Engineer: The target is a RusA family crossover junction endodeoxyribonuclease from Solobacterium, possibly just one domain of it: MIITIPGEPKGKGRPRFTKRGFTYTPKDTADYEKKVRFCTQESLPIGYEPTETALKAQILAYFPIPKSFSKQKQRDAIACKLLPTVKPDSDNIAKIILDSLNGLAFLDDKQVTELYVYKAYDDNPRVVVRLSEASKESHQ

The starting design is a 73-residue minibinder: DLIKRLAKELFKEFLKEHPSLKLEDFNYRKQDFPDFTIAEFAPDPKKSITEKYHVVYVFDLDDKLIEYKINKQ

Predicted structure:
Amino acid sequence: MIITIPGEPKGKGRPRFTKRGFTYTPKDTADYEKKVRFCTQESLPIGYEPTETALKAQILAYFPIPKSFSKQKQRDAIACKLLPTVKPDSDNIAKIILDSLNGLAFLDDKQVTELYVYKAYDDNPRVVVRLSEASKESHQ
Amino acid sequence: DLIKRLAKELFKEFLKEHPSLKLEDFNYRKQDFPDFTIAEFAPDPKKSITEKYHVVYVFDLDDKLIEYKINKQ
């Protein structure tokens, strides 16, 4: 199963503090969760029923290449020689993606026994998620 | 790169159903994992494209296509 979520990668949000001490829950995080669920539902086959099988998840998070990068840094970013060291963190990306898939692509994210998260730069910011059976044997 | 060539051949077959789109309107990307490779075509943000498709191809370690997904934005 392959799910593509267009747009800049987001992570699971927490309440944030302003310089004036107010807290808020980021609305863009909540909107991103809705987008992930929408993209997931569009990726499901008609009549799809999630199972309880052990799953492998690969999450490719493509970040926008900053326009402030030199030409060489932009080429290095495209070539994966320069990787994004910015927020959101890999664990927060995984959390927002997997939480959004609950009850849609799988019954419970505890089924994900192998998780790969890759942050990279790309000209087209997006998240690509692949789900596959974790115990898919090579021949025994 | 064999995967790039295979993915381009598959994507050219897809494009036959979309005559307003050209291969040059899309950027190619490949990511390797221990047990498969993901190859993608995504719209070039610098191009004016009437239909925005993200196409993903998955190849196993024997360079066989095992999964694909076509997404319209």

Where do they meet?

Analyst: Four binder strands lie against a site made mostly of target strands. It offers hydrophobic side chains such as Ile2, Leu60 and Tyr62, the positive Lys56, Arg126 and Arg130, and a loop carrying Asp122, Asp123 and Asn124. All structures and effects here are model predictions, untested by experiment.

Engineer: Each round builds on the best design so far, the incumbent. What about swapping binder Glu67 to Ser and Lys69 to Pro?

Analyst: Predicted affinity decreases sharply, and no reliable binding pose emerges. Glu67 forms a salt bridge with target Arg130 and a hydrogen bond to Met1's backbone, while Lys69 rests against target Ile2 and Ser43. Serine lacks the charge and proline can disrupt a strand, so either could be responsible.

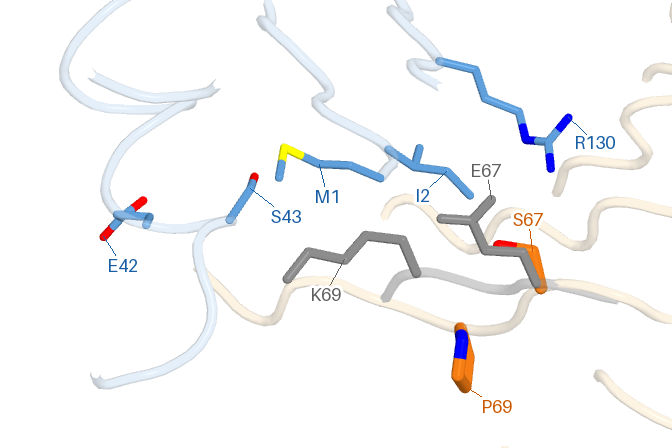
Glu67 to Ser and Lys69 to Pro, overlaid on the earlier pose near target Ile2 and Arg130, with old side chains gray, new ones orange and target residues blue. In every panel, a dashed line is a polar contact in that particular model; the text counts only contacts that most of the models share.

Engineer: Glu40 to Pro?

Analyst: That is predicted to be very harmful, leaving the binder's placement uncertain. Glu40 hydrogen-bonds to target Tyr62 and pairs with Arg126. Proline can do neither and may also distort the second strand.

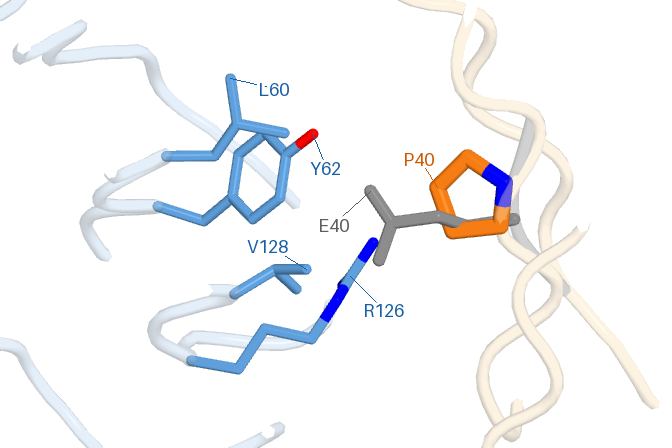
Glu40 to Pro, overlaid on the earlier pose near target Tyr62 and Arg126.

Engineer: Tyr68 to Trp?

Analyst: It is predicted to be harmless, with no real gain, so Tyr68 stays. Both rings only graze target Ile2, which probably explains the indifference.

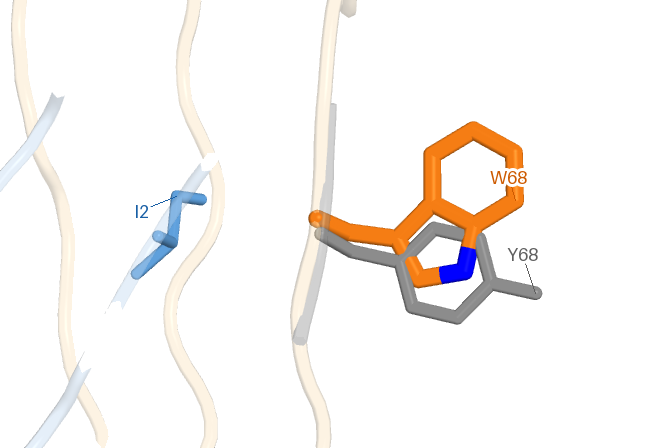
Tyr68 to Trp beside target Ile2.

Engineer: Asn27 to Arg, with Glu67 to Lys?

Analyst: Predicted affinity decreases steeply, without a dependable pose. Asn27 hardly meets target Asp123, whereas Lys67 would put a positive charge where Glu67 pairs with target Arg130. Repulsion is plausible, though the swaps aren't separated.

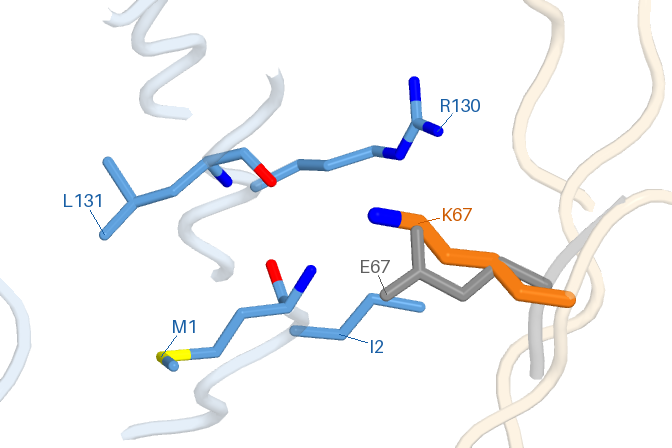
Glu67 to Lys, overlaid on the earlier pose near target Met1 and Arg130.

Engineer: His54 to Gln?

Analyst: Predicted affinity is about unchanged, and the incumbent stands. Histidine touches target Thr4 and Arg126; glutamine leaves Arg126 but hydrogen-bonds to Thr4. Elsewhere, contacts form with target Tyr116 and Arg130 and lapse with Tyr62 and Asn124, so gains may offset losses.

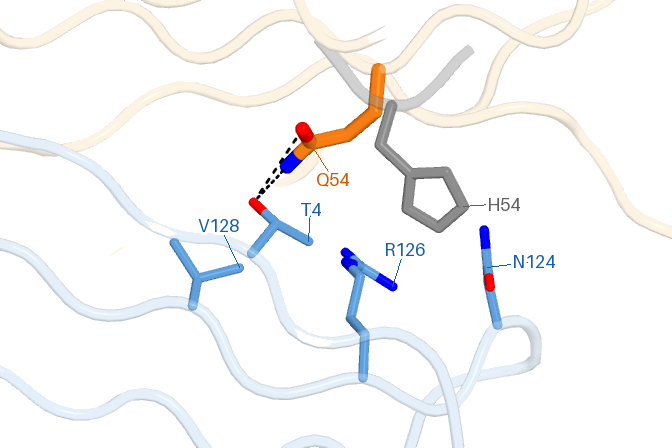
His54 to Gln near target Thr4 and Arg126.

Engineer: Ala42 to Asp, plus Glu67 to Asp?

Analyst: The pair is predicted to be very harmful, and no convincing complex forms. Ala42 sits against target Asn124, in an acidic loop that might repel aspartate. Asp67 keeps its charge but has less reach toward target Met1 and Arg130.

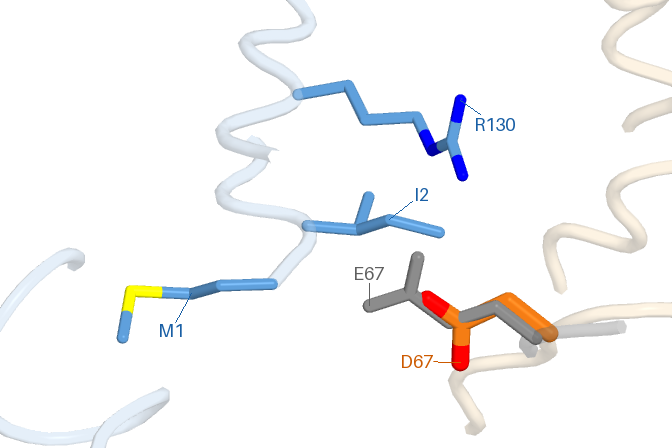
Glu67 to Asp near target Met1, Ile2 and Arg130.

Engineer: Asn71 to Tyr?

Analyst: Predicted affinity increases, making this the incumbent. Asparagine's hydrogen bond to target Thr4 gives way to a ring lying across Thr4 and Pro6, a patch that seems to favor nonpolar cover. Binder Ile38 also gains target Arg130, although Glu40 loses target Tyr62 and Ala42 loses Asn124.

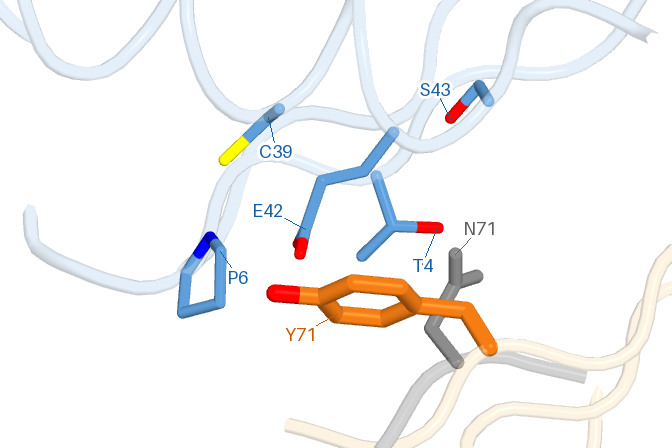
Asn71 to Tyr beside target Thr4 and Pro6.

Engineer: Gln31 to Lys, together with Tyr71 to Met?

Analyst: Predicted affinity increases substantially, and both swaps carry forward. Lys31 touches target Leu60 and Tyr118, as glutamine does, and Met71 still covers target Thr4 and Pro6. The contacts with target Tyr62 and Asn124 return. Flexible methionine may let the sheet settle better, but neither swap can take the credit alone.

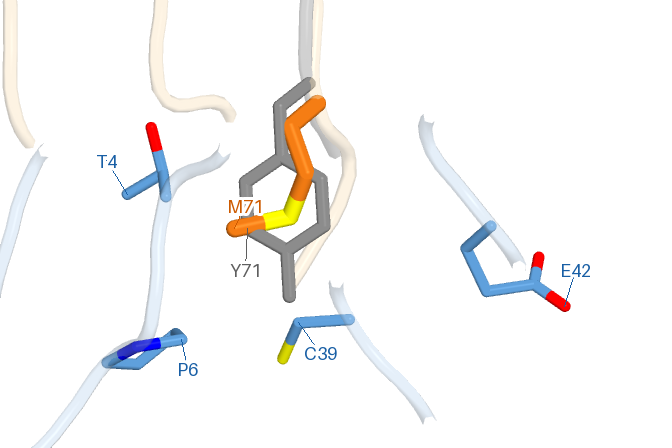
Tyr71 to Met beside target Thr4 and Pro6.

Engineer: Pro45 to His?

Analyst: This is predicted to be harmful. Histidine keeps proline's contact with target Asp123 and adds a hydrogen bond to its backbone, so the contacts don't explain the loss. Perhaps the binder loop benefits from proline's rigidity.

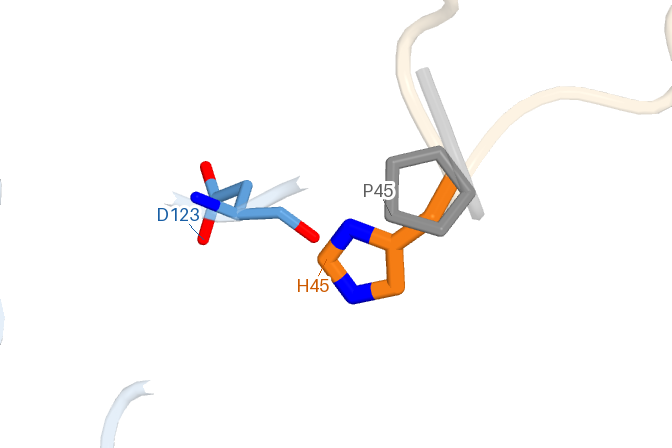
Pro45 to His beside target Asp123.

Engineer: Val58 to Ser and Glu67 to Trp?

Analyst: Predicted affinity decreases greatly, with no trustworthy pose. Both original residues meet target Arg130. Serine shrinks the nonpolar surface there, and tryptophan replaces the salt bridge partner with uncharged bulk; either may matter.

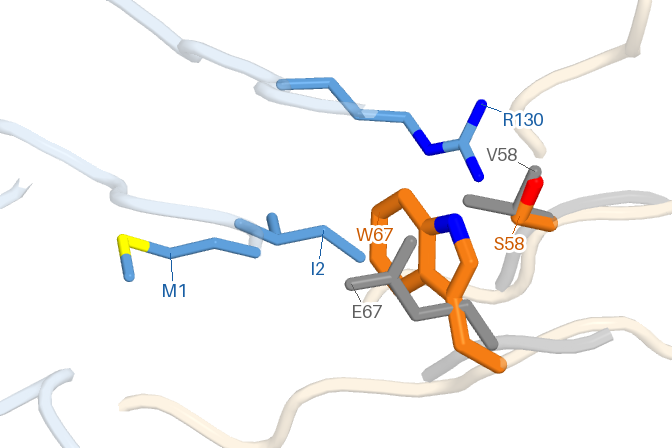
Val58 to Ser and Glu67 to Trp, overlaid on the earlier pose near target Ile2 and Arg130.

Engineer: Arg29 to Met?

Analyst: On its own, that is predicted to be very harmful. Arg29 forms a salt bridge with target Asp122 and a hydrogen bond to Tyr121's backbone. Methionine still touches target Tyr62 and Asp122 and adds Cys80, but makes neither polar link. Those links apparently outweigh the cost of arginine sitting near the like-charged target Arg126.

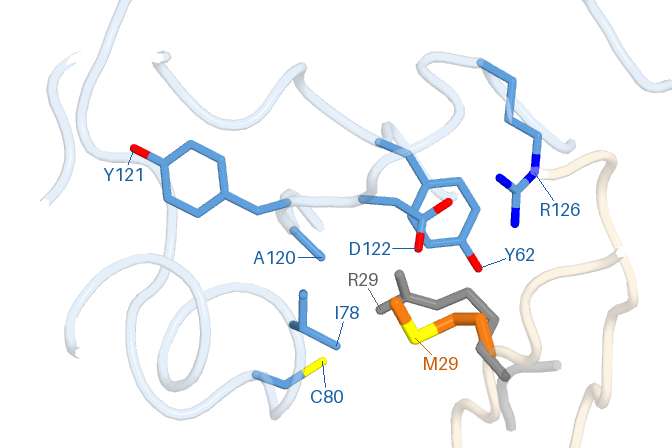
Arg29 to Met among target Tyr62, Cys80, Tyr121 and Asp122.

Engineer: Arg29 to Lys, with Ala42 to Leu?

Analyst: There is a large decrease in predicted affinity. Lysine pairs with target Asp122 and Asp123 but gives up Tyr62 and Tyr121. Leucine touches target Arg126 as well as Asn124, while binder Glu40 loses target Tyr62 and Ile38 loses Arg130. The extra bulk may nudge the sheet out of place.

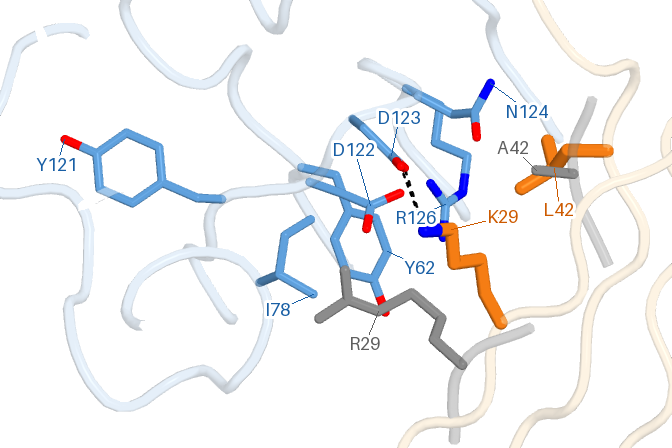
Arg29 to Lys and Ala42 to Leu near target Asp122, Asp123, Asn124 and Arg126.

Engineer: Arg29 to Lys again, now with Lys69 to Asn?

Analyst: These are predicted to be harmless, though not enough to displace the incumbent. Here lysine preserves arginine's links to target Tyr62, Tyr121 and Asp122 and hydrogen-bonds to Ile78's backbone. Asn69 keeps target Ile2 but loses Ser43. Since lysine can serve, Leu42 looks the likelier problem in the previous round.

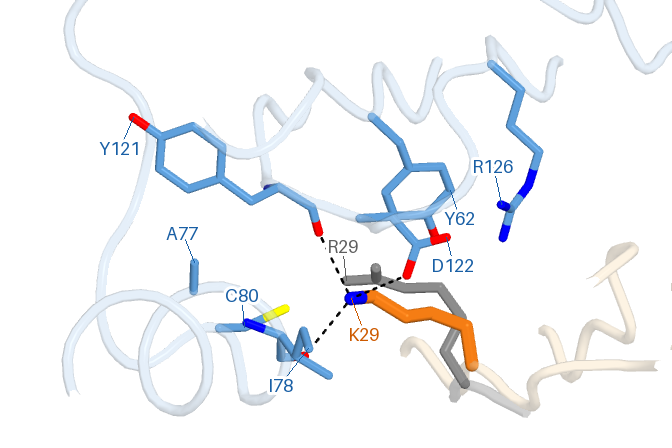
Arg29 to Lys near target Tyr62, Ile78, Tyr121 and Asp122.

Engineer: Arg29 to Trp and Pro43 to Met?

Analyst: Predicted affinity decreases drastically, and the pose becomes unreliable. Tryptophan cannot supply the salt bridge to target Asp122. Pro43 hydrogen-bonds to target Asn124 through its backbone, which methionine could also do, though perhaps with a looser geometry. Their shares of the loss are unknown.

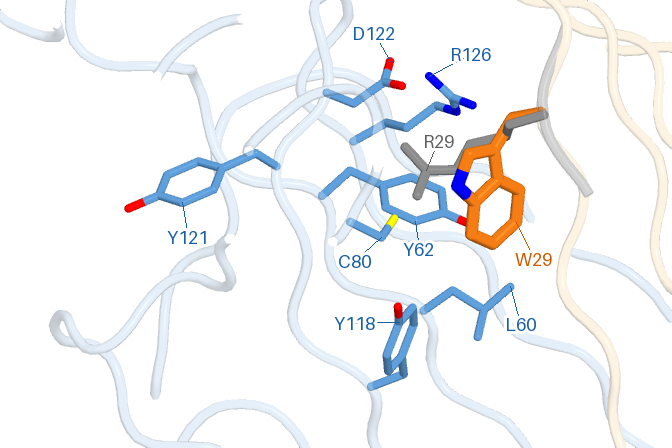
Arg29 to Trp, overlaid on the earlier pose near target Tyr62, Tyr121 and Asp122.

Engineer: Phe36 to Asn?

Analyst: That swap is predicted to be helpful and joins the incumbent. Phenylalanine leans on target Gln58 and Arg130, whereas asparagine hydrogen-bonds to Gln58. Binder Ile38 now reaches Gln58 too, and Pro34 meets target Tyr116. A small polar side chain seems to suit these polar surroundings and may let its neighbors draw closer.

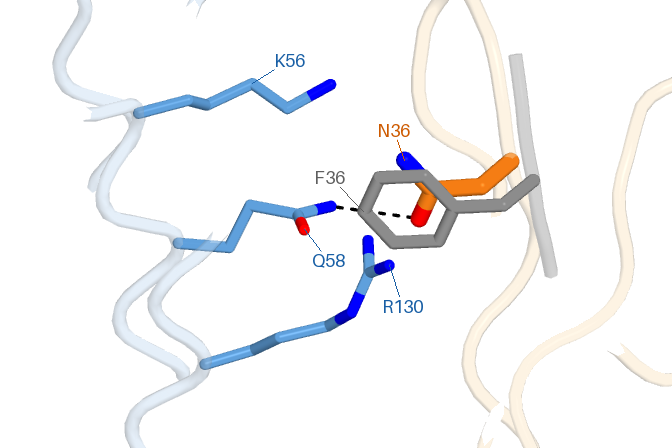
Phe36 to Asn near target Lys56, Gln58 and Arg130.

Engineer: Glu67 to Asp, with Lys69 to Ala?

Analyst: Predicted affinity holds roughly level, so neither is adopted. Aspartate loses the hydrogen bond to target Met1 but retains the Arg130 salt bridge; alanine loses target Ser43 but still touches Ile2. The charge at 67 thus seems more important than its reach. That points to Asp42 in the earlier pairing, although the incumbent has since changed.

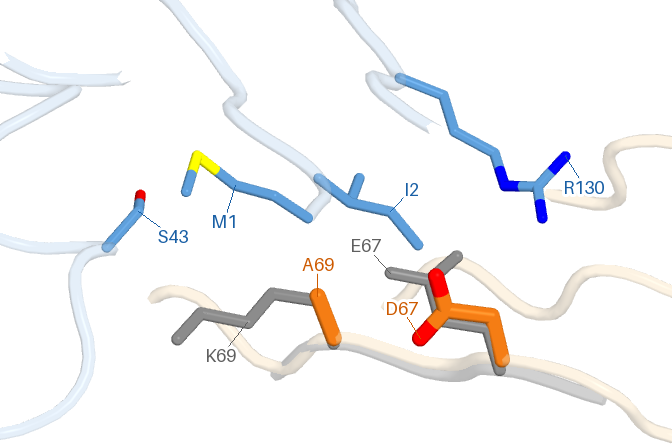
Glu67 to Asp and Lys69 to Ala near target Met1, Ile2, Ser43 and Arg130.

Engineer: Pro34 to Met and Val58 to Tyr?

Analyst: Together they are predicted to be very harmful, and the binder docks differently. Position 34 moves from target Tyr116 to Leu60, Tyr62 and Tyr118, while position 58 leaves target Arg130 and hydrogen-bonds to Ile78's backbone. Either larger side chain might be incompatible with the earlier fit.

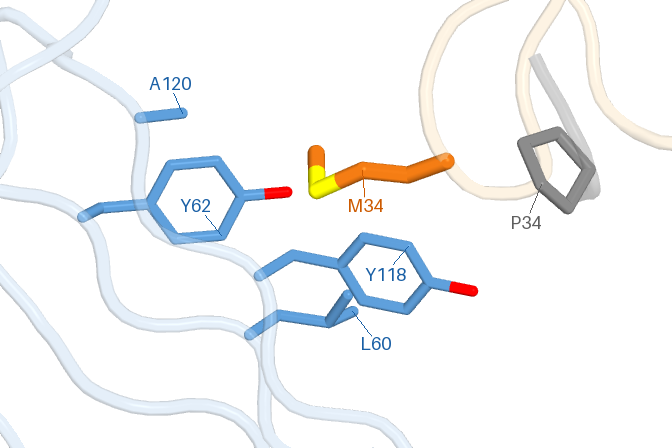
Pro34 to Met near target Leu60, Tyr62 and Tyr118, with the old binder overlaid on the new pose.

Engineer: Lys31 to Arg, plus Gln73 to His?

Analyst: Predicted affinity decreases. Arginine keeps target Leu60 and Tyr118 and adds a hydrogen bond to the latter, and histidine touches target Pro6 as glutamine does. Binder Arg29 gains a bond to target Ile78's backbone, but Met71 slips off Pro6. That lost cover may contribute, though the contacts give no clear answer.

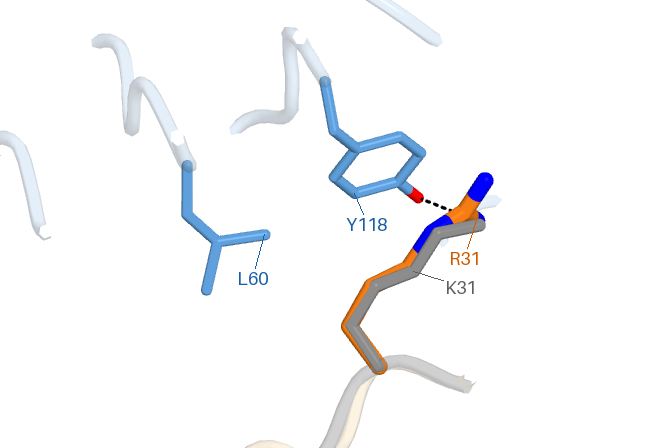
Lys31 to Arg beside target Leu60 and Tyr118.

Engineer: Ala42 to Glu and Glu67 to Arg?

Analyst: A severe decrease in affinity is predicted, with no credible pose. Glutamate would bring size and negative charge to alanine's spot by target Asn124, and arginine would face target Arg130 in place of a salt bridge. Both fit earlier patterns, but neither is isolated.

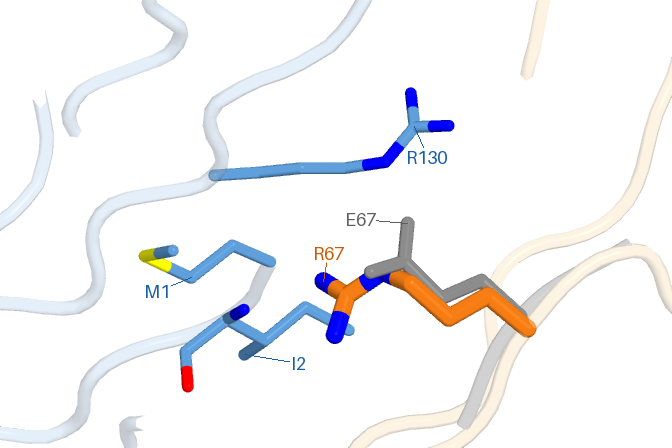
Glu67 to Arg, overlaid on the earlier pose near target Met1 and Arg130.

Engineer: Which design comes out best overall?

Analyst: The one carrying Gln31 to Lys, Phe36 to Asn and Asn71 to Met. Its predicted affinity is far above the starting design's, and its interface is modelled with confidence: DLIKRLAKELFKEFLKEHPSLKLEDFNYRKKDFPDNTIAEFAPDPKKSITEKYHVVYVFDLDDKLIEYKIMKQ

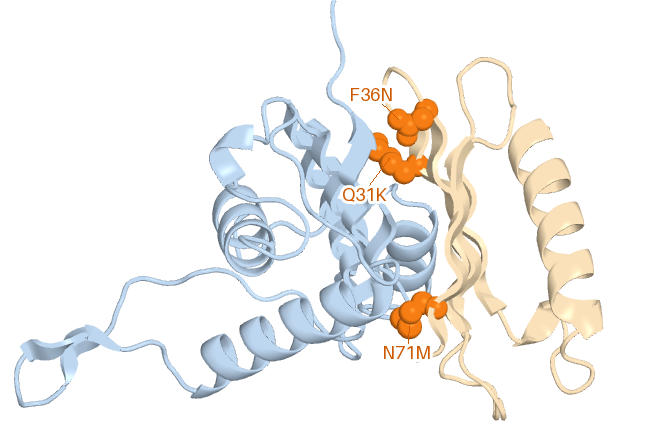
The final complex, with the target pale blue, the binder pale orange and side chains that differ from the start as orange spheres.

Engineer: So what does this target want from a binder?

Analyst: The predictions favor complementary charges around a hydrophobic center. That means arginine, or possibly lysine, at binder position 29 for target Asp122, glutamate at 40 for target Tyr62 and Arg126, and an acid at 67 for target Arg130. Binder Lys31, Phe33 and Ile38 cover target Leu60, and Asp35 pairs with target Lys56, though positions 33, 35 and 38 are never varied.

They also favor a small hydrogen-bonding residue at 36 for target Gln58, methionine at 71 over target Thr4 and Pro6, and proline kept at 45. Positions 54, 68 and 69 allow some latitude. They disfavor uncharged residues at 29 and proline at 40. On the weaker evidence of paired swaps, they also argue against losing the acid at 67, proline at 69, bulk or negative charge at 42, and replacing Val58. An added hydrogen bond does not by itself ensure higher predicted affinity.